The nanobody covers a mixed surface on the Inhibitor I9 domain-containing protein of Rhizoctonia solani, formed by parts of its helices, strands and loops. Threonines and aliphatic side chains lie there among lysine, arginine, histidine and glutamate, so the surface offers both greasy patches and charges of either sign. The target sequence used here may be a single domain of the full protein. All structures and binding effects described below are computed; none is measured.

Target sequence: MDTLPKYLVMLHDDVLKEDVDAITTGLVKAGGQITSEYSSTSNTFGALITNDYKQVLDDRSHPLGSKVMKIELDTLVRVH

Starting nanobody: QVKLQQSGGGLVQPGGSLRLSCAASESISGAETMGWYRQAPGNQRELVATITSRGSTQYADSVKGRFTISRDNAKNTVYLQMNNLEPGDTAVYYCNLLIRGESGELELYWGQGTQVTVSS

The predicted pose of the binder on its target:
Amino acid sequence: MDTLPKYLVMLHDDVLKEDVDAITTGLVKAGGQITSEYSSTSNTFGALITNDYKQVLDDRSHPLGSKVMKIELDTLVRVH
Amino acid sequence: QVKLQQSGGGLVQPGGSLRLSCAASESISGAETMGWYRQAPGNQRELVATITSRGSTQYADSVKGRFTISRDNAKNTVYLQMNNLEPGDTAVYYCNLLIRGESGELELYWGQGTQVTVSS
Repeated sequence: MDTLPKYLVMLHDDVLKEDVDAITTGLVKAGGQITSEYSSTSNTFGALITNDYKQVLDDRSHPLGSKVMKIELDTLVRVH
Repeated sequence: QVKLQQSGGGLVQPGGSLRLSCAASESISGAETMGWYRQAPGNQRELVATITSRGSTQYADSVKGRFTISRDNAKNTVYLQMNNLEPGDTAVYYCNLLIRGESGELELYWGQGTQVTVSS
């Protein structure tokens, strides 16, 4: 409630732009926020991700989760 | 504690323009990101635009070419210039700020929201 996790999200190197857009759109719709733009060089972006959406991305059988190579927790952000 | 004060909304006809402002009570020079989101009744909140500390911007596809986010660190303010407005842009617009506090922790602040209504 008072915090949101900030993550670094790495996608597989063969994902398409529309895959990136689908993941980030869903992330924001779930209450998260993009904190750094997607880099096609490293295949990463930074974001605040709610716990419920994190579970979607962690589920490798989910269409969106199948695109995610790795998610690392960066820090917890206090929400005001 | 940072306070964000929004201004600049209102009623406008299609094709019109508005500039939204979001003024912070403290320096924004250390902000990692600032952004604008919007929420129409019955819909989830959606990204409109973000700007990073380096000035890199990202826009929702629906607003590209019409909206511009900018920041003025000297005035501690982020702006959203909205041109060629359409009825689908009608929503409450919220700014936010991700900034590192004095003790080093990251904190996210939201503005109070401002209504933008585009009606023919």

Residues are numbered sequentially along each chain, not by an antibody scheme. On the target, the covered surface includes D21, T24, T25, V28 and K29 in helices, L4, K6, Q33 to S36, L48, V77 and R78 in strands, and E37, V79 and H80 in loops. In the starting complex, CDR1 of the binder places E32 in a salt bridge with target K6 and T33 against target T35. CDR2 contributes S56, which hydrogen-bonds to target E37, and framework residue L47 rests on target V28. The long CDR3 does much of the remaining work. Its N96 hydrogen-bonds to target Q33, L98 covers target T35 and V77, and E105 and E107 both form salt bridges with target R78. L106 and L108 also run backbone to backbone with the target's end, and Y109 lies against target H80.

Each design below is compared with the incumbent, the best design up to that point.

## Design 1: E32→I, Q58→N, L108→I

This triple substitution in CDR1, CDR2 and CDR3 is predicted to be strongly damaging, and the starting nanobody remains the incumbent. In that incumbent, E32 pairs with target K6, Q58 makes only slight contact with target I34, and L108 covers target V79 while its backbone hydrogen-bonds to R78 and H80. The model gives no reliable placement for the new design, so its contacts cannot be described. Isoleucine cannot form a salt bridge with K6, which may contribute, but the three substitutions come together and none can be singled out.

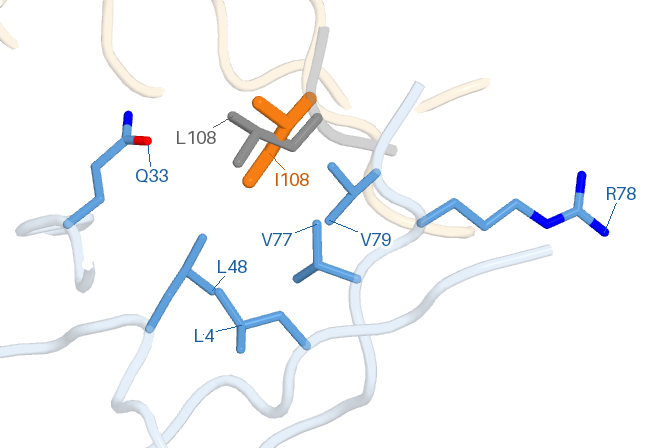
L108→I with target residues L4, Q33, L48, V77, R78 and V79; the old side chain is gray, the new one orange and the target's residues blue. In every panel, a dashed line is a polar contact in that particular model; some don't hold up in repeat predictions, and the text doesn't count them.

## Design 2: L106→E

Replacing this CDR3 leucine with glutamate is predicted to be advantageous, and the design becomes the incumbent. L106 packs against target K6 and V77. E106 instead forms a salt bridge with K6 and touches target T75, while the backbone hydrogen bond to target R78 is kept. The likely benefit is charge: a glutamate complements the lysine in a way that leucine cannot. Elsewhere, binder T33 gains contact with target Q33 and a hydrogen bond to the backbone of I34, and T52 now reaches I34.

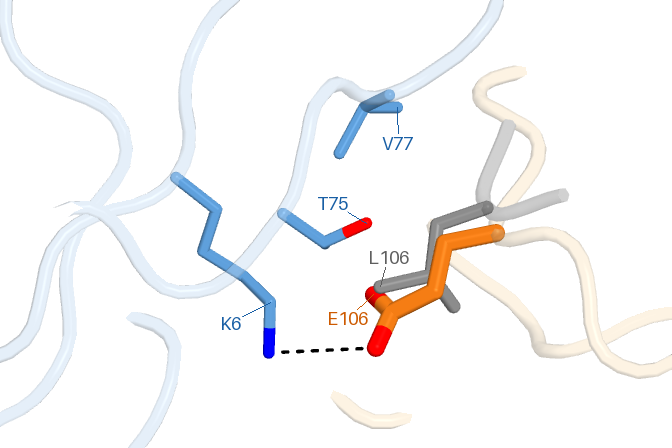
L106→E with target residues K6, T75 and V77.

## Design 3: T33→W

In CDR1, the change from threonine to tryptophan is predicted to weaken binding, so design 2 stays the incumbent. T33 hydrogen-bonds to target Q33 and to the backbone of I34, and it packs on Q33 and T35. W33 retains the bond to the I34 backbone and spreads over Q33, I34 and T35, but it no longer hydrogen-bonds to Q33. The whole pose shifts: binder T50 and T52 lose their contacts with Q33 and I34, and S56 no longer packs on E37, although Y37 and Q44 pick up new ones. The bulk of tryptophan probably forces this rearrangement, at a cost to CDR2.

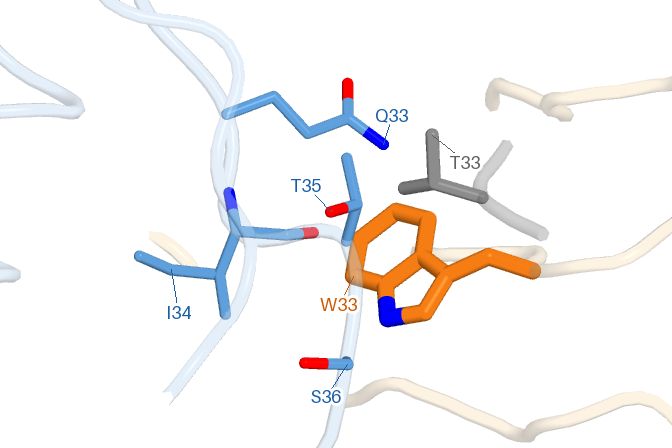
T33→W with target residues Q33, I34, T35 and S36.

## Design 4: T33→S

With serine at the same CDR1 position, the predicted effect is positive, and this design replaces design 2 as the incumbent. S33 keeps both hydrogen bonds, to target Q33 and to the backbone of I34, and still touches T35. Only the packing on Q33 is lost. Binder S56 also regains a hydrogen bond to target E37. Serine retains the hydroxyl of threonine in a smaller side chain, which seems to suit a place where the much larger tryptophan does poorly.

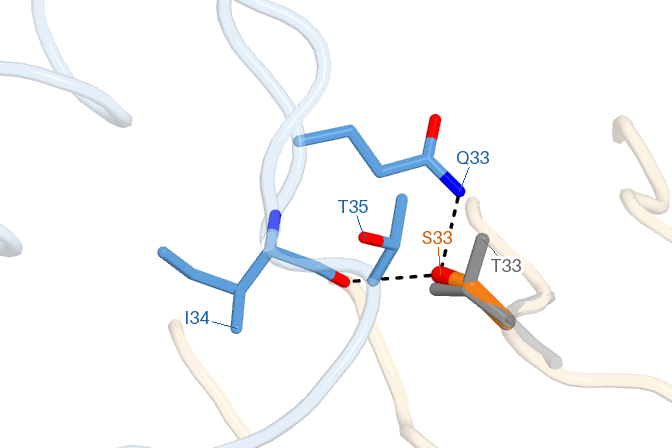
T33→S with target residues Q33, I34 and T35.

## Design 5: S29→L, G35→P, S56→R

Two CDR1 substitutions and one in CDR2 together underperform in silico, and design 4 is retained. Position 29 has no lasting contact with the target before or after, and position 35 only brushes target Q33 in both cases. The visible local change is at position 56, where the hydrogen bond from S56 to target E37 gives way to a salt bridge from R56. Meanwhile, S33 loses its packing on T35, and Y37 loses hydrogen bonds to Q33 and to the backbone of G31. The new ionic pair evidently does not make up for whatever else changes, but this design alone cannot say which substitution is responsible.

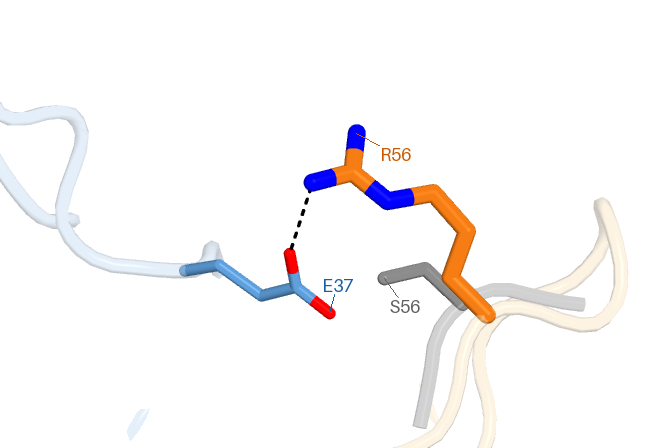
S56→R beside target residue E37, with the old binder laid onto the new pose.

## Design 6: S56→R

Made alone, the CDR2 arginine is predicted to be severely harmful, and design 4 remains the incumbent. R56 forms a salt bridge with target E37 in place of the serine's hydrogen bond, and framework L47 gains contact with target G31. On paper these contacts look favorable, so they do not explain the result. One possibility is that E37 is already paired with binder R54, leaving a second arginine with little to add and a like charge nearby.

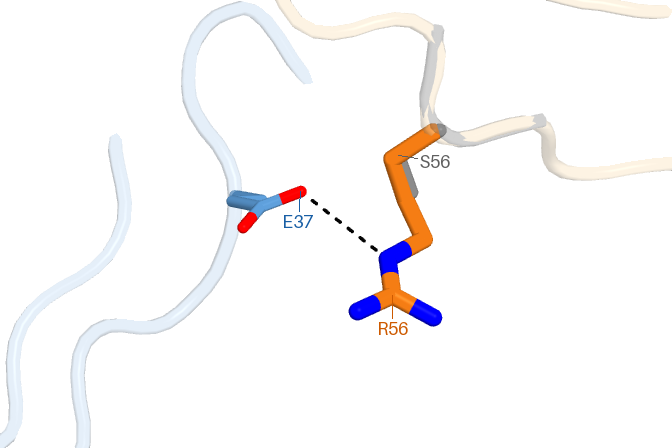
S56→R beside target residue E37.

## Design 7: Q58→I

This CDR2 exchange of a polar side chain for an aliphatic one is predicted to be harmful, so design 4 is kept. Both Q58 and I58 pack on target V28 and I34, and the local contacts therefore look alike. The recorded difference lies nearby, where binder R54 loses its salt bridge with target E37. That lost charge pairing may account for part of the decline, since the isoleucine brings no new contact to offset it.

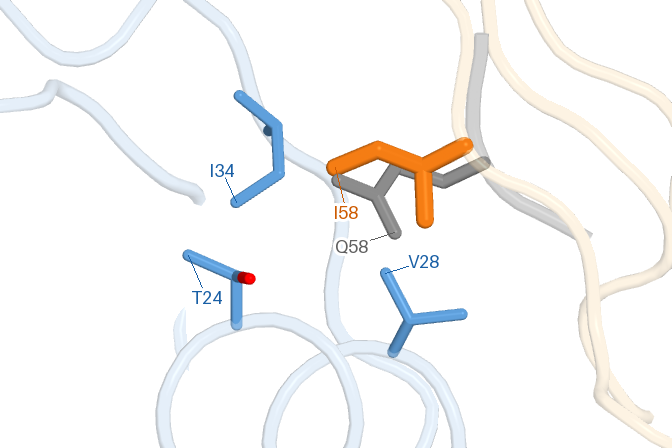
Q58→I with target residues T24, V28 and I34.

## Design 8: G35→P

Proline in place of this CDR1 glycine is predicted to weaken binding, and design 4 stays in place. The substitution itself adds contact: G35 hardly meets target Q33, whereas P35 packs on it. Its neighbors fare less well. S33 loses its hydrogen bond to the backbone of target I34 and its packing on T35, and Y37 loses its hydrogen bond to the backbone of G31. Proline is much stiffer than glycine, so it may be disturbing how the rest of CDR1 settles on the target.

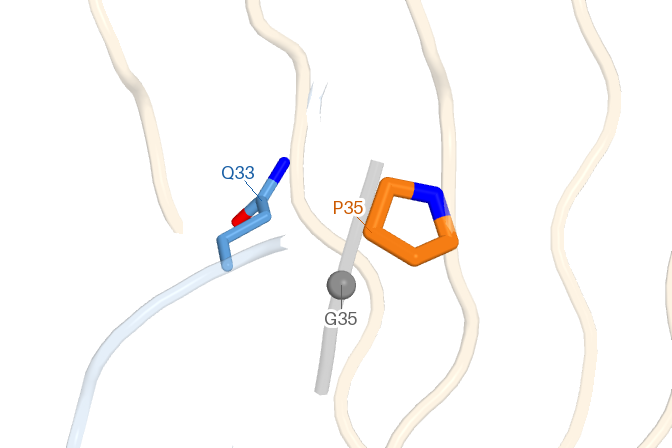
G35→P beside target residue Q33.

## Design 9: Y109→L

Near the end of CDR3, trading tyrosine for leucine is predicted to be damaging, and the incumbent is still design 4. Both side chains pack on target H80, but leucine offers no aromatic ring to set against the histidine, a plausible reason for the loss. Two other contacts disappear as well: Y37 no longer hydrogen-bonds to the backbone of target G31, and E107 no longer packs on target R78.

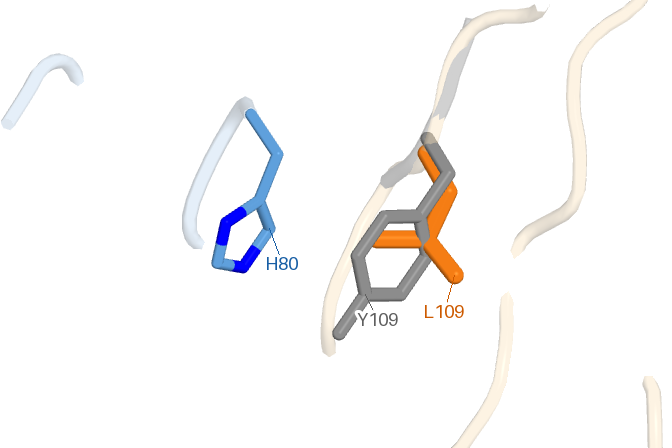
Y109→L beside target residue H80.

## Design 10: M34→A, E105→Y, E106→L

One CDR1 and two CDR3 substitutions combine here, and the design is predicted to weaken binding greatly. Design 4 therefore carries on. M34 and A34 both do little more than graze target Q33. Y105 still packs on target R78 but loses the salt bridge that E105 makes. L106 packs on K6, T75 and V77 and keeps its backbone hydrogen bond to R78, yet it gives up the salt bridge from E106 to K6. Losing two acidic side chains opposite basic target residues is a reasonable explanation, and design 2 separately favors glutamate over leucine at position 106. The share owed to each substitution remains unknown.

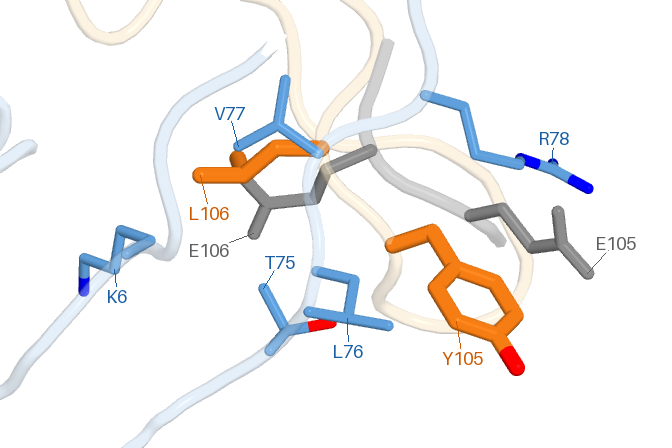
E106→L and E105→Y with target residues K6, T75, L76, V77 and R78.

## Design 11: R54→N

Asparagine at this CDR2 position underperforms in silico, and design 4 is carried forward once more. R54 packs on target E37 and forms a salt bridge with it. N54 still packs there and makes a hydrogen bond, but it has no charge to balance the glutamate, which probably explains the weaker prediction. Y37 also loses its hydrogen bond to the backbone of target G31.

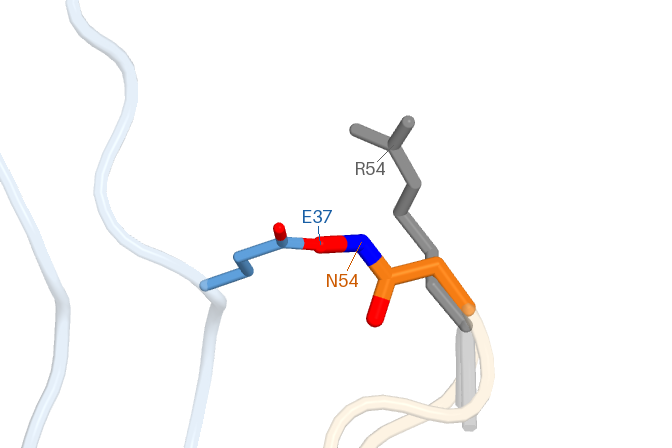
R54→N beside target residue E37.

## Design 12: S56→G

Removing the serine side chain in CDR2 is predicted to be tolerated, with binding about level with the incumbent, and design 4 is retained. S56 hydrogen-bonds to target E37 and packs on it; G56 hydrogen-bonds to the same residue through its backbone. Binder T52 now packs on E37 and hydrogen-bonds to it, while R54 loses its salt bridge there. These gains and losses may roughly cancel, and the serine side chain itself appears dispensable.

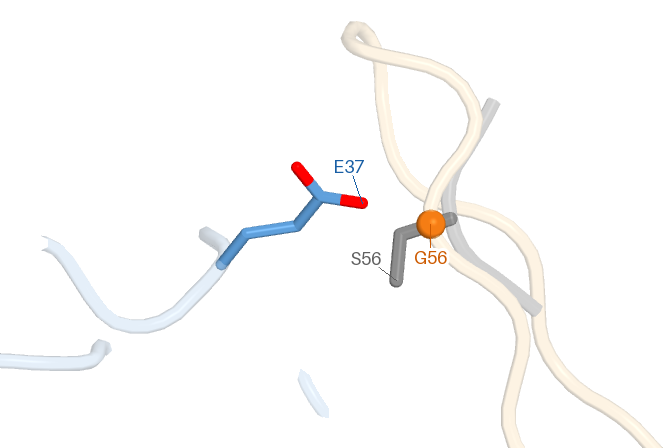
S56→G beside target residue E37.

## Design 13: S33→N, S56→R, L108→Q

This set spans all three CDRs and is predicted to be highly damaging, leaving design 4 as the incumbent. It replaces S33, which hydrogen-bonds to target Q33 and the backbone of I34, S56, which hydrogen-bonds to E37, and L108, which packs on V79. No dependable pose emerges for the new side chains, so their contacts remain unknown. The arginine alone is already predicted to be harmful in design 6, and a polar glutamine may suit the V79 contact less well than leucine. How much N33 or Q108 adds cannot be determined.

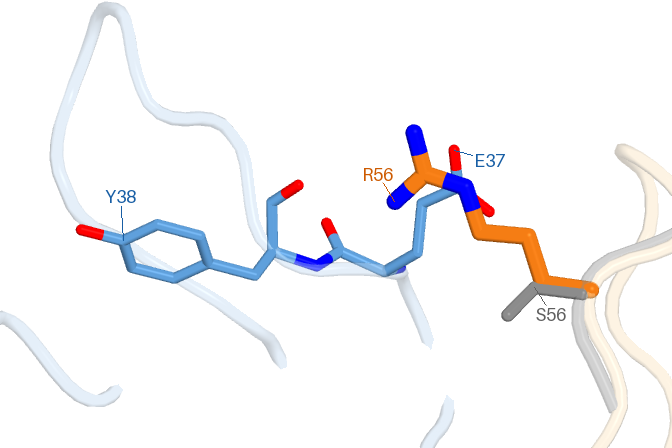
S56→R with target residues E37 and Y38, the variant laid onto the earlier design's pose.

## Design 14: S33→D, S56→D, L98→I

Two new aspartates and a reshaped aliphatic side chain are together predicted to be severely damaging, and design 4 holds its place. Before the change, S33 bonds to target Q33 and the I34 backbone, S56 bonds to target E37, and L98 packs on target T35 and V77. The model again yields no pose firm enough to show what replaces these contacts. An aspartate at position 56 would bring a negative charge toward E37, which may well be unfavorable, but the effects of D33 and I98 are not separated from it.

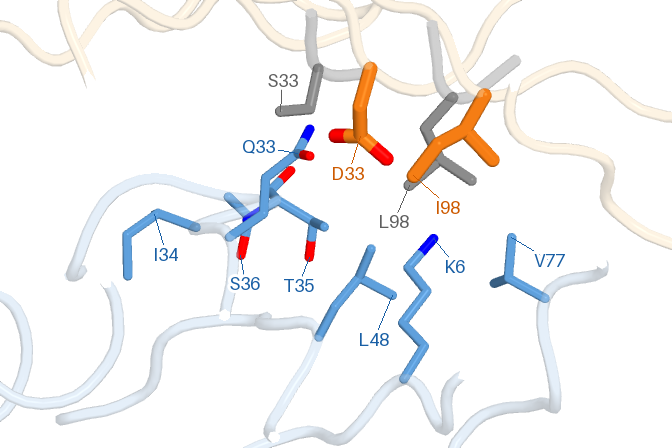
S33→D and L98→I with target residues K6, Q33, I34, T35, S36, L48 and V77.

## Design 15: G35→P, S56→R, Q58→I

These three substitutions, each predicted to be harmful on its own, are together predicted to strengthen binding, and the design becomes the incumbent. P35 packs on target Q33. R56 no longer engages E37; it hydrogen-bonds to T24, T25 and the backbone of D21. I58 packs on T25, V28 and K29 rather than on V28 and I34. There are costs: E32 loses its salt bridge with K6 and comes near the like-charged E37, and S33 loses contacts with Q33 and T35. The most likely gain is that R56 and I58 now share the helical surface, one through polar contacts and the other through aliphatic ones. The benefit belongs to the combination, not to any one member.

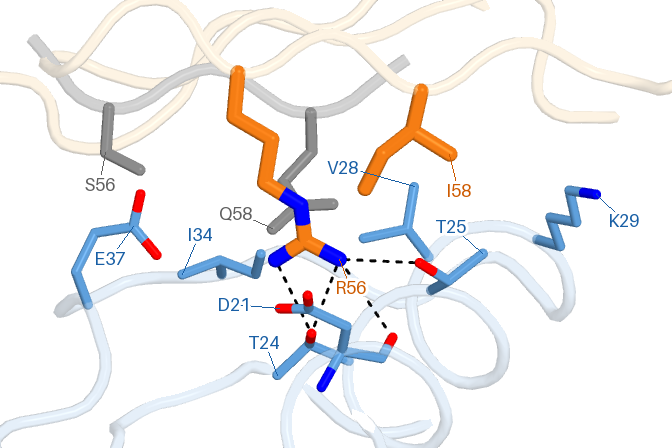
Q58→I and S56→R with target residues D21, T24, T25, V28, K29, I34 and E37.

## Design 16: M34→A

Shortening this CDR1 methionine to alanine is predicted to be helpful, and the design takes over as the incumbent. Neither side chain has a lasting contact with the target. Elsewhere, L47 gains packing on target K29 and L108 gains packing on L48, but E105 loses its salt bridge with R78, and E106 loses its packing on K6 and its backbone hydrogen bond to R78. These mixed changes do not clearly explain the improvement. Any benefit of the smaller side chain is presumably indirect.

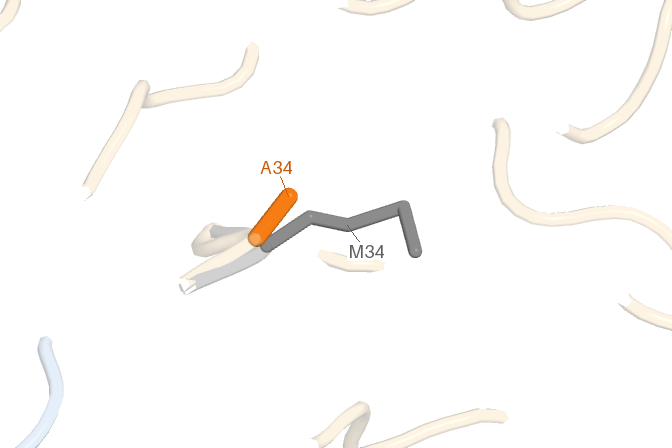
M34→A, with no target residue close enough to be drawn.

## Design 17: L108→M

For this CDR3 exchange of one hydrophobic side chain for another, the predicted effect is neutral, and design 16 remains the incumbent. L108 packs on target L48 and V79, whereas M108 packs on L4 and V79. Both keep the backbone hydrogen bonds to R78 and H80. Y37 gains a hydrogen bond to Q33 and Y109 gains one to H80, without a clear predicted advantage. The two side chains are similarly greasy, which fits the near-equal result.

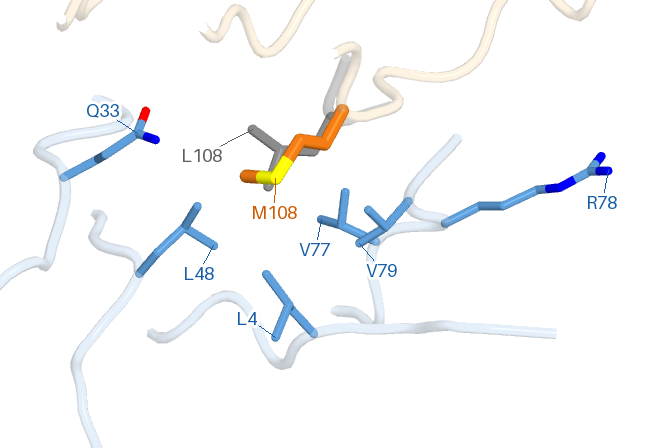
L108→M with target residues L4, Q33, L48, V77, R78 and V79.

## The final design

The best design overall is design 16. Relative to the starting nanobody it carries T33→S, M34→A, G35→P, S56→R, Q58→I and L106→E, and it is predicted to bind far more strongly.

Final nanobody: QVKLQQSGGGLVQPGGSLRLSCAASESISGAESAPWYRQAPGNQRELVATITSRGRTIYADSVKGRFTISRDNAKNTVYLQMNNLEPGDTAVYYCNLLIRGESGEEELYWGQGTQVTVSS

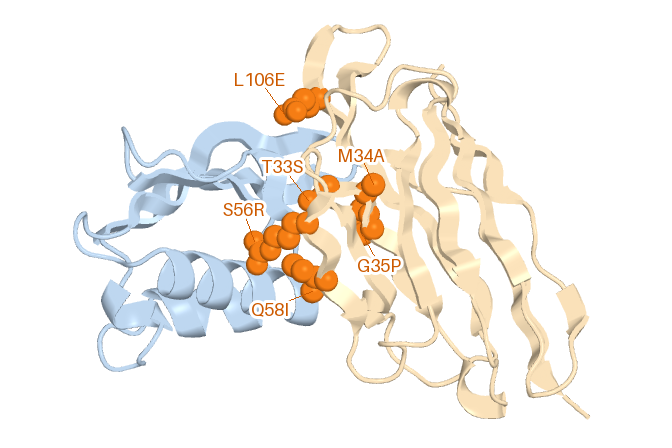
The whole final complex, with the target in pale blue, the binder in pale orange and the side chains that differ from the start as orange spheres.

## What this target wants from a binder

The predictions favor matching the target's charges where the pairing is specific. Glutamate at binder position 106 suits target K6 better than leucine, and arginine at position 54 suits target E37 better than asparagine. A further charge is not automatically useful: R56 is predicted to be harmful alone, even while paired with E37, and becomes part of a favorable design only alongside P35 and I58, where it turns to D21, T24 and T25. Those three substitutions are best treated as a set, because each is predicted to be harmful separately.

In CDR1, position 33 favors a small hydroxyl side chain. Serine is preferred to threonine and tryptophan is unfavorable, while asparagine and aspartate appear only within damaging combinations and remain unresolved. Alanine is favored at position 34 in the later background, for reasons the contacts do not reveal.

In CDR3, position 109 favors tyrosine over leucine against target H80. Position 108 accepts leucine or methionine beside V79; isoleucine and glutamine there are untested on their own. L98, which covers T35 and V77, is sensibly kept, though its replacement is never isolated. The main things to avoid are bulk at position 33, the loss of the acidic side chain at position 106 and the loss of the positive charge at position 54.